# Reshaping a minibinder against D-ribose pyranase

Our target is D-ribose pyranase from Thermotoga petrophila: MKRVGILNSTISEMVANMGHTDMLAIVDMGFPIPDGAKKVDLVVDKGKPGLLEVVEVILKELEVEKIILAEEMNEKNPETRDLLINLVGKNNSNVKIEFVPHEEFKKISRTSKGFVRTGADRPYSNVILVSGVIF

We start from this 67-residue minibinder: GESMNRINFGNNELARRIFEREFAEMMARRKAEFRRSPEGRPGGPVRYTIAFQEIIEIQRQARRLAQ

Here is the predicted structure of the unmutated complex.
Amino acid sequence: MKRVGILNSTISEMVANMGHTDMLAIVDMGFPIPDGAKKVDLVVDKGKPGLLEVVEVILKELEVEKIILAEEMNEKNPETRDLLINLVGKNNSNVKIEFVPHEEFKKISRTSKGFVRTGADRPYSNVILVSGVIF
Amino acid sequence: GESMNRINFGNNELARRIFEREFAEMMARRKAEFRRSPEGRPGGPVRYTIAFQEIIEIQRQARRLAQ
């Protein structure tokens, strides 16, 4: 059996198929995921699993050059923003953070390789991870 | 988990306050720059990018100024 890394088989496959600038959307339990999109539904209950613990696992194997956040997060959920930026920045100190209106965030997310639905229940607890390169 | 400010500054309240002010000022500058750009409008929605290295530099400066 796998010993380390991303143990969820569908997420592991998604990450393995991502090239430079491909995107993966990690979203809260209320986010409107488009019909027909590739979706991994991890929700067990409200707040379970949390956003940060899911992102932390994915960062074990995904090279991330940029993240995209809703600009509304700055006012409505600065605590999650700060923790998320610190988590991603510790993983790659050259990472960029792009803020966009939430409506634009939803439009951008439609071009992702897939969605991972978390139990996150705080406002705007969504992030798009943009793949970098390892060379 | 702990907030980024408590992890990064511990009990150095002056450094934390300096960081928060400088970070807010950087964010305000990015918003104003976008709103003045061809894609923006006064008081409108904003789109902007920051580098994690800019945050690190503000943290270092805040610690220096709090000494």

Every structure and every change in binding here is a computed prediction, not a measurement.

## M4D

The starting design is our first reference. Its loop residue Met4 rests against target Asp82 and Asn86. M4D seems to enhance predicted affinity slightly, and this variant becomes the reference. Asp4 has no lasting partner, but binder Arg6 now meets target Asn86, and binder Ile7 settles on target Asp82 and Ile85. The benefit may come from these neighbours.

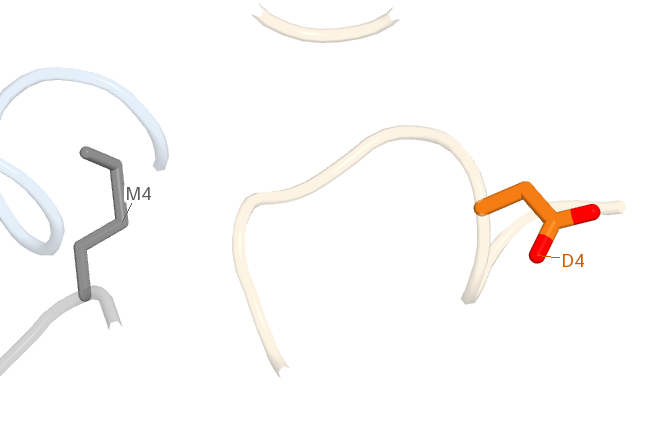
M4D, with the old side chain in gray overlaid on the new in orange; target residues, otherwise blue, are too distant to appear. The close-ups each come from a single predicted structure, whose polar contacts are dashed; the text goes by what most predictions agree on, which may be fewer bonds.

## Q53N

Binder Gln53, in the second helix, hydrogen-bonds to the backbone of target Ser93. In terms of predicted binding, Q53N is neither a gain nor a loss, so the reference stands. The shorter amide makes the same bond, which probably explains the tie.

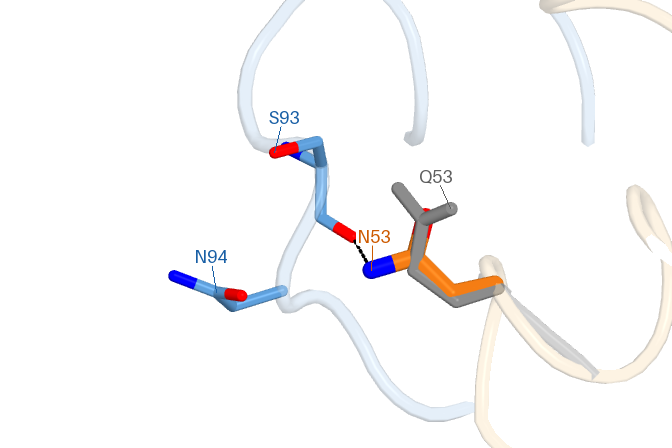
Q53N beside target Ser93 and Asn94.

## R6D+A32E+P45R

Binder Arg6 touches target Asn86, binder Pro45 touches target Glu104, and binder Ala32 has no steady contact. Given R6D+A32E+P45R, predicted binding drops. Asp6 keeps its partner, while Arg45 lies against target Pro101. Losing proline may loosen that loop, but we cannot separate the three replacements.

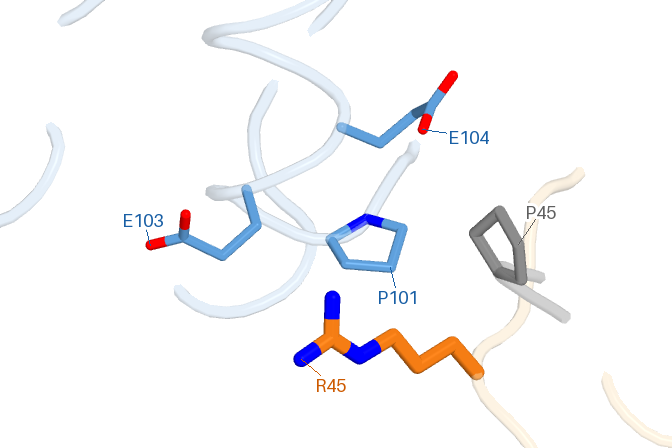
P45R with target Pro101, Glu103 and Glu104.

## M27Y+E39D+I50F+Q53R

Binder Met27 touches target Asn74, while binder Ile50 and Gln53 bond to the target backbone at Ile97 and Ser93. Binder Glu39 has no regular partner. M27Y+E39D+I50F+Q53R is predicted to make a far looser binder. Tyr27 and Phe50 both press on target Phe99, and binder Ile7 leaves target Asp82 and Ile85. Two added rings may crowd one spot and shift the binder.

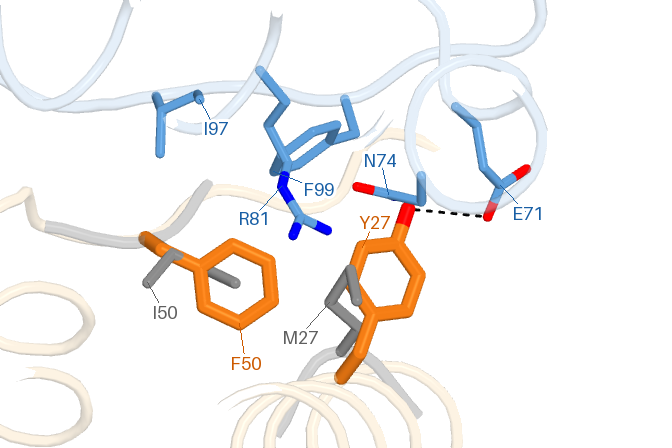
M27Y+I50F around target Glu71, Asn74, Ile97 and Phe99.

## R6E

Back to binder Arg6, which leans on target Asn86. R6E seems to leave predicted affinity intact, and we keep the reference. Glu6 holds the same contact, suggesting that charge matters little here.

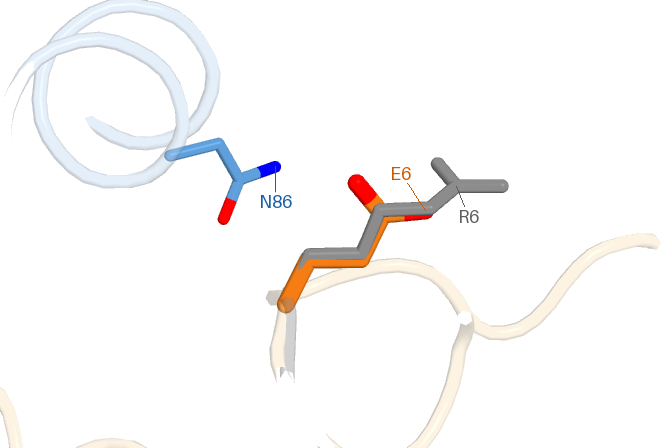
R6E next to target Asn86.

## I7K+V46I+Y48V+T49D

Binder Ile7 covers target Asp82 and Ile85, and binder Val46 only grazes the surface. On the binder's strand, Tyr48 and Thr49 meet target Phe99 and Lys96. For predicted binding, I7K+V46I+Y48V+T49D is a step backward. Lys7 disengages, and Val48 keeps only its backbone bond. Asp49 pairs with target Lys66 but sits near the acidic target Glu98. Lost packing and repulsion could both contribute.

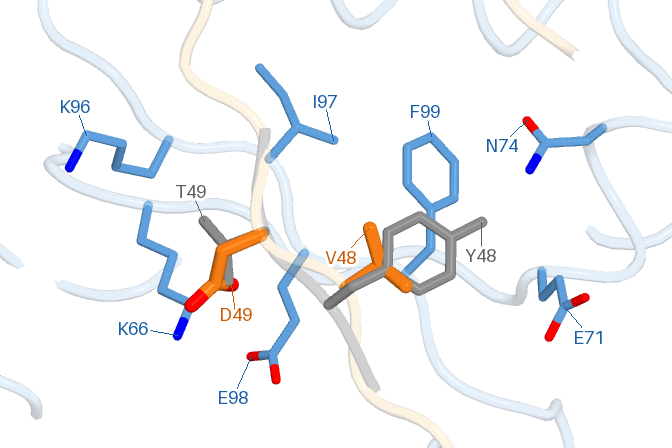
Y48V+T49D facing target Lys66, Lys96, Glu98 and Phe99.

## P45K+V46Y+I50V+Q53L

Binder Pro45 rests on target Glu104, with binder Val46 skimming the surface nearby. Binder Ile50 and Gln53 bond to the target backbone. With P45K+V46Y+I50V+Q53L, modelled binding falls. Tyr46 gains a hydrogen bond to target Glu71, but Lys45 approaches target Lys107 and Leu53 loses the bond to target Ser93. Those costs may outweigh the gain.

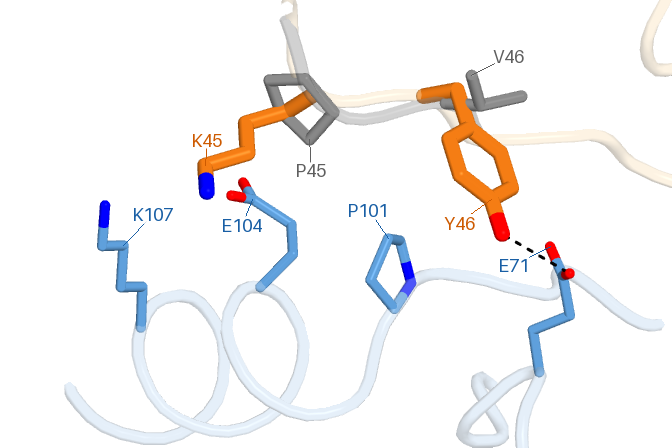
P45K+V46Y with target Glu71, Pro101, Glu104 and Lys107.

## R16K+K31H+Y48W+T49E

Binder Lys31 forms a salt bridge with target Glu71, binder Tyr48 and Thr49 lie on target Phe99 and Lys96, and binder Arg16 has no steady partner. R16K+K31H+Y48W+T49E is expected to give a looser binder than the reference. Trp48 retains the packing, but His31 trades the salt bridge for a hydrogen bond. Glu49 pairs with target Lys96 yet nears target Glu98, so repulsion is again a suspect.

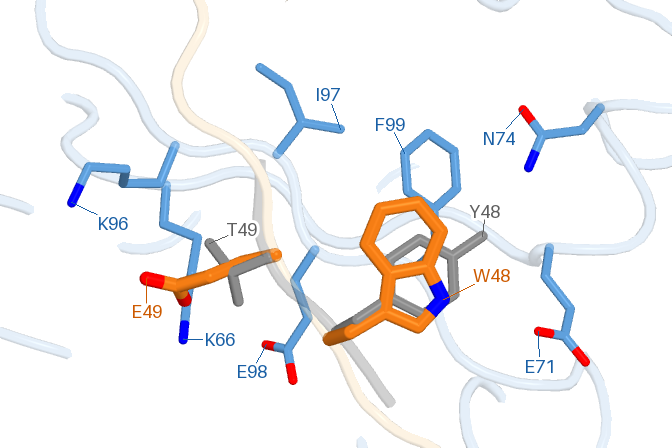
Y48W+T49E opposite target Lys96, Glu98 and Phe99.

## R6E+G40A+F52R+Q53N

Binder Phe52 sits among target Ile85, Gly89, Ser93 and Val95. Binder Arg6 and Gln53 contact target Asn86 and Ser93, while binder Gly40 has no lasting contact. R6E+G40A+F52R+Q53N seems to enhance predicted affinity, and all four replacements enter the reference.

Arg52 preserves much of the packing and adds hydrogen bonds to the target backbone at Ile85 and Ser93. Asn53 now bonds to target Asn94. Arginine plausibly suits this end of the target helix, where its stem can pack and its tip can reach carbonyls. R6E and Q53N were each neutral alone, but no variant isolates F52R.

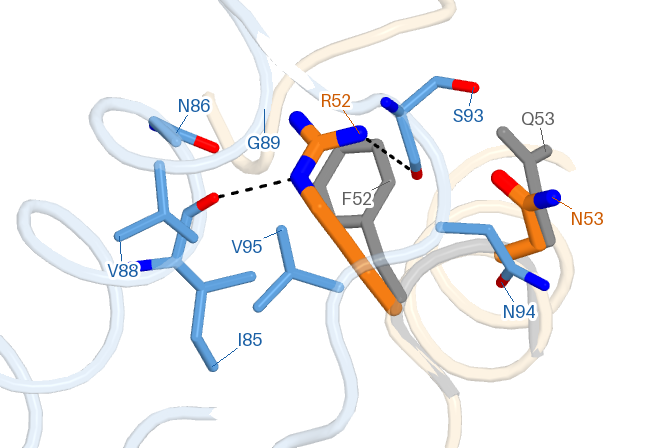
F52R+Q53N among target Ile85, Gly89, Ser93, Asn94 and Val95.

## Y48N

Binder Tyr48 now lies against target Phe99 and Glu71, and its side chain hydrogen-bonds to the latter. In terms of predicted binding, Y48N is a large step backward. Asn48 keeps only the backbone bond to target Phe99. This single replacement suggests that strand pairing needs help from the tyrosine side chain.

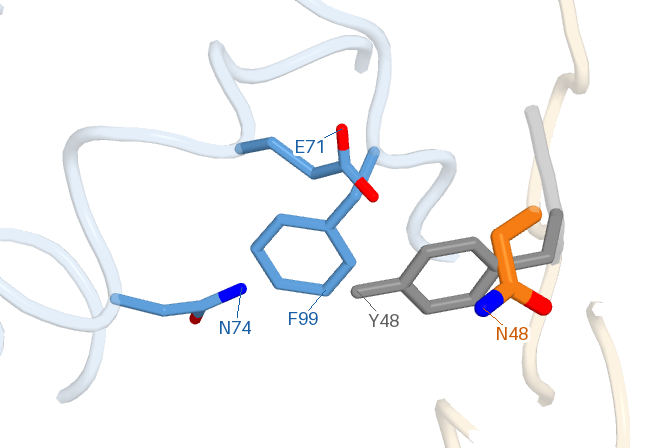
Y48N near target Glu71, Asn74 and Phe99.

## D4E+N12D+M26E+A40G

None of binder Asp4, Asn12, Met26 and Ala40 touches the target consistently. Given D4E+N12D+M26E+A40G, computed binding drops. The new residues make no steady contact either, and the shifts elsewhere offer no clear explanation.

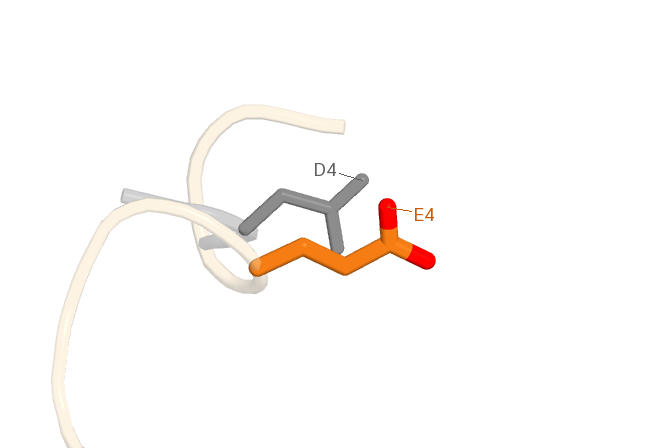
D4E, with no target residue near enough to show.

## P45I+R52F+I55W

Binder Pro45 touches target Pro101 and Glu104, binder Arg52 bonds to the target backbone, and binder Ile55 meets target Ile97. P45I+R52F+I55W is predicted to make the binder much looser. Ile45 keeps both partners, but Phe52 lacks arginine's side-chain bonds. Trp55 takes over target Asp82 and Ile85 as binder Ile7 loses them, so its bulk may displace that loop.

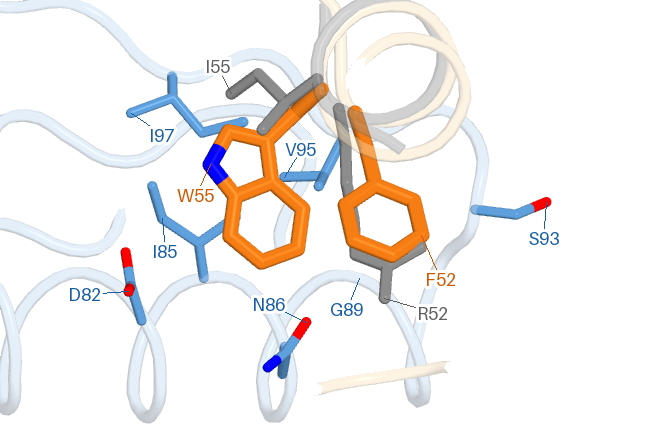
R52F+I55W with target Asp82, Ile85, Asn86 and Ser93.

## I7N+R47H+Y48V

Binder Arg47 forms salt bridges with target Glu98 and Glu104. Binder Ile7 covers target Asp82 and Ile85, and binder Tyr48 covers target Glu71 and Phe99. I7N+R47H+Y48V seems to diminish predicted affinity. His47 offers a hydrogen bond in place of the bridges, Asn7 touches only target Asn86, and Val48 loses the ring's contacts. Any of these could be responsible.

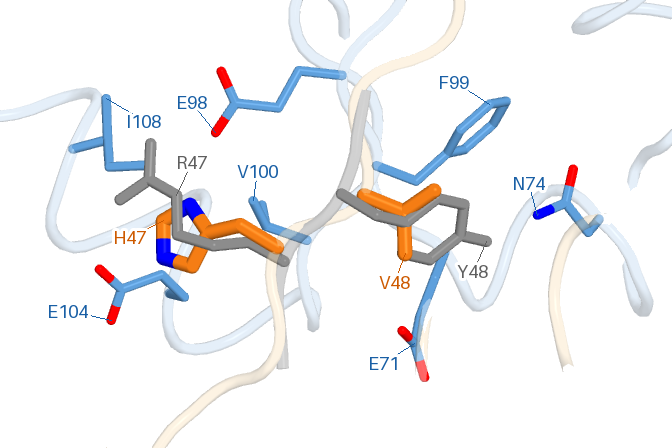
R47H+Y48V facing target Glu71, Glu98, Phe99 and Glu104.

## M27R+A51T+Q61R

Binder Met27 and Ala51 touch target Asn74 and Lys96, respectively, and binder Gln61 has no stable contact. For predicted binding, M27R+A51T+Q61R is a slight improvement and becomes the reference. Thr51 hydrogen-bonds to target Asn94, while Arg27 stays on target Asn74 despite the positive target Arg81 nearby. The new bond may help, though it is not tested alone.

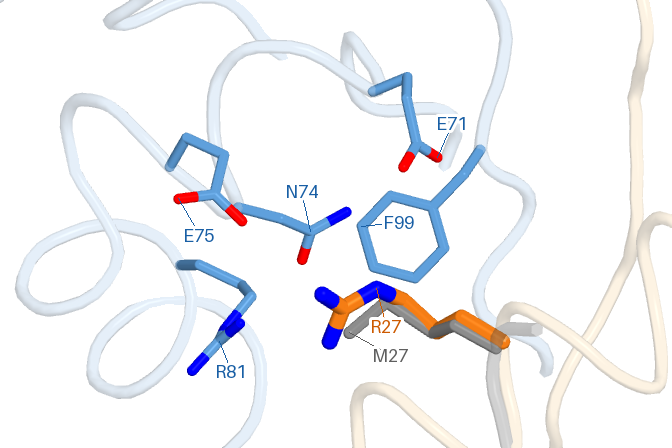
M27R near target Glu71, Asn74, Glu75 and Arg81.

## R52E

Binder Arg52 spans target Ile85, Gly89 and Ser93 through Val95. Given R52E, predicted binding drops. Glu52 loses target Ile85 and Ser93, and binder Glu6 and Ile7 lose their packing too. Glutamate cannot donate a side-chain hydrogen bond to a carbonyl, which may be part of the cost.

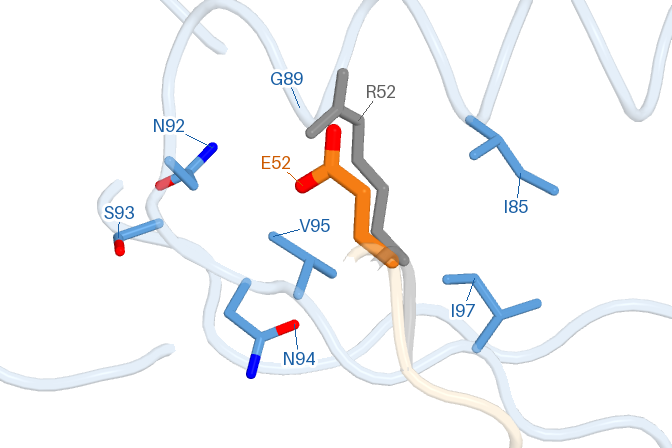
R52E among target Ile85, Gly89, Ser93 and Asn94.

## K31S+T51H+R52E

Binder Lys31 pairs with target Glu71, and binder Thr51 and Arg52 bond to target Asn94 and Ser93. K31S+T51H+R52E is expected to make the binder neither tighter nor looser, so the reference stays. Ser31 loses the salt bridge, Glu52 touches target Asn94, and His51 lies against target Asn94 and Lys96. The companions apparently offset R52E, perhaps through histidine's packing.

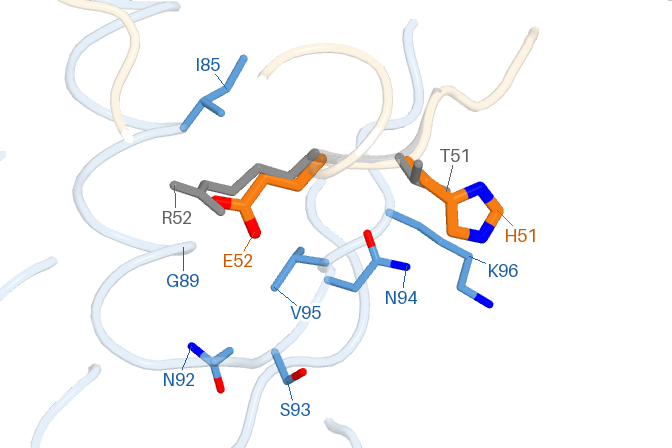
T51H+R52E with target Ser93, Asn94, Val95 and Lys96.

## F23D

Binder Phe23, in the first helix, nestles against target Arg81 and Phe99. F23D seems to diminish predicted affinity sharply. Asp23 hardly reaches target Arg81, and binder Glu20 loses its salt bridge to that residue. Despite the positive charge, this site appears to need a broad nonpolar surface more than a short acid.

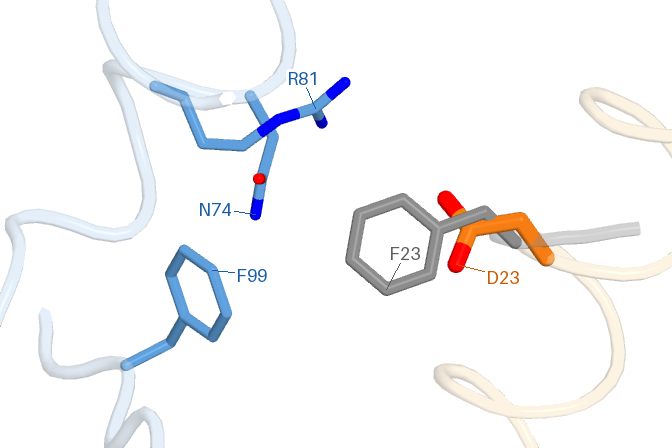
F23D beside target Asn74, Arg81 and Phe99.

## E20N+R27Q+I55D

Binder Glu20 pairs with target Arg81, binder Arg27 touches target Asn74, and binder Ile55 brushes target Ile85 and Ile97. In modelled binding, E20N+R27Q+I55D is a large step backward. Asn20 and Gln27 largely disengage. Asp55 picks up the salt bridge but lies near target Asp82, and binder Ile7 loses its usual packing. A charge beside this nonpolar patch may be disruptive.

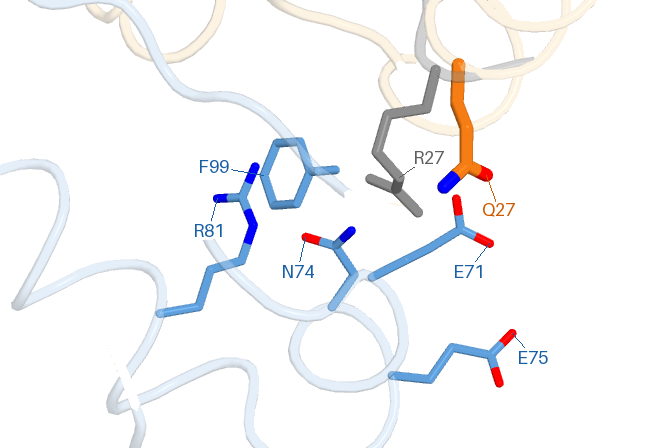
R27Q near target Glu71, Asn74 and Arg81.

## M4D+R6E+M27R+G40A+A51T+F52R+Q53N+Q61R

These replacements make our best design, which has a confidently modelled interface and is predicted to bind far better than the start.

Its sequence is: GESDNEINFGNNELARRIFEREFAEMRARRKAEFRRSPEARPGGPVRYTITRNEIIEIQRRARRLAQ

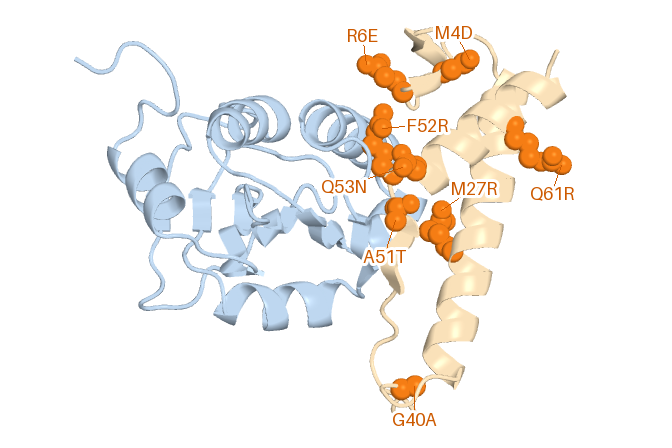
The final complex, with the target pale blue, the binder pale orange and the changed side chains as orange spheres.

So what does this target want? The predictions favor a binder strand whose residues 48 and 50 pair with the target backbone at Phe99 and Ile97, supported by aromatic side chains. The clearest evidence is for binder Tyr48, on target Glu71 and Phe99, and binder Phe23, on target Arg81 and Phe99.

Around that core, they favor binder Arg52 at the end of the target helix, although other replacements can compensate for its loss. Combined variants also point to small polar residues at binder positions 51 and 53 for target Asn94, binder Arg47 for target Glu98 and Glu104, and nonpolar binder Ile7 over target Asp82 and Ile85. Binder position 6 accepts either charge.

Above all, the predictions argue against small polar side chains at binder positions 23 and 48. More tentatively, they disfavor replacing the binder's Pro45, putting an acid at its position 49, adding rings at both 27 and 50, or placing a bulky or acidic residue at 55.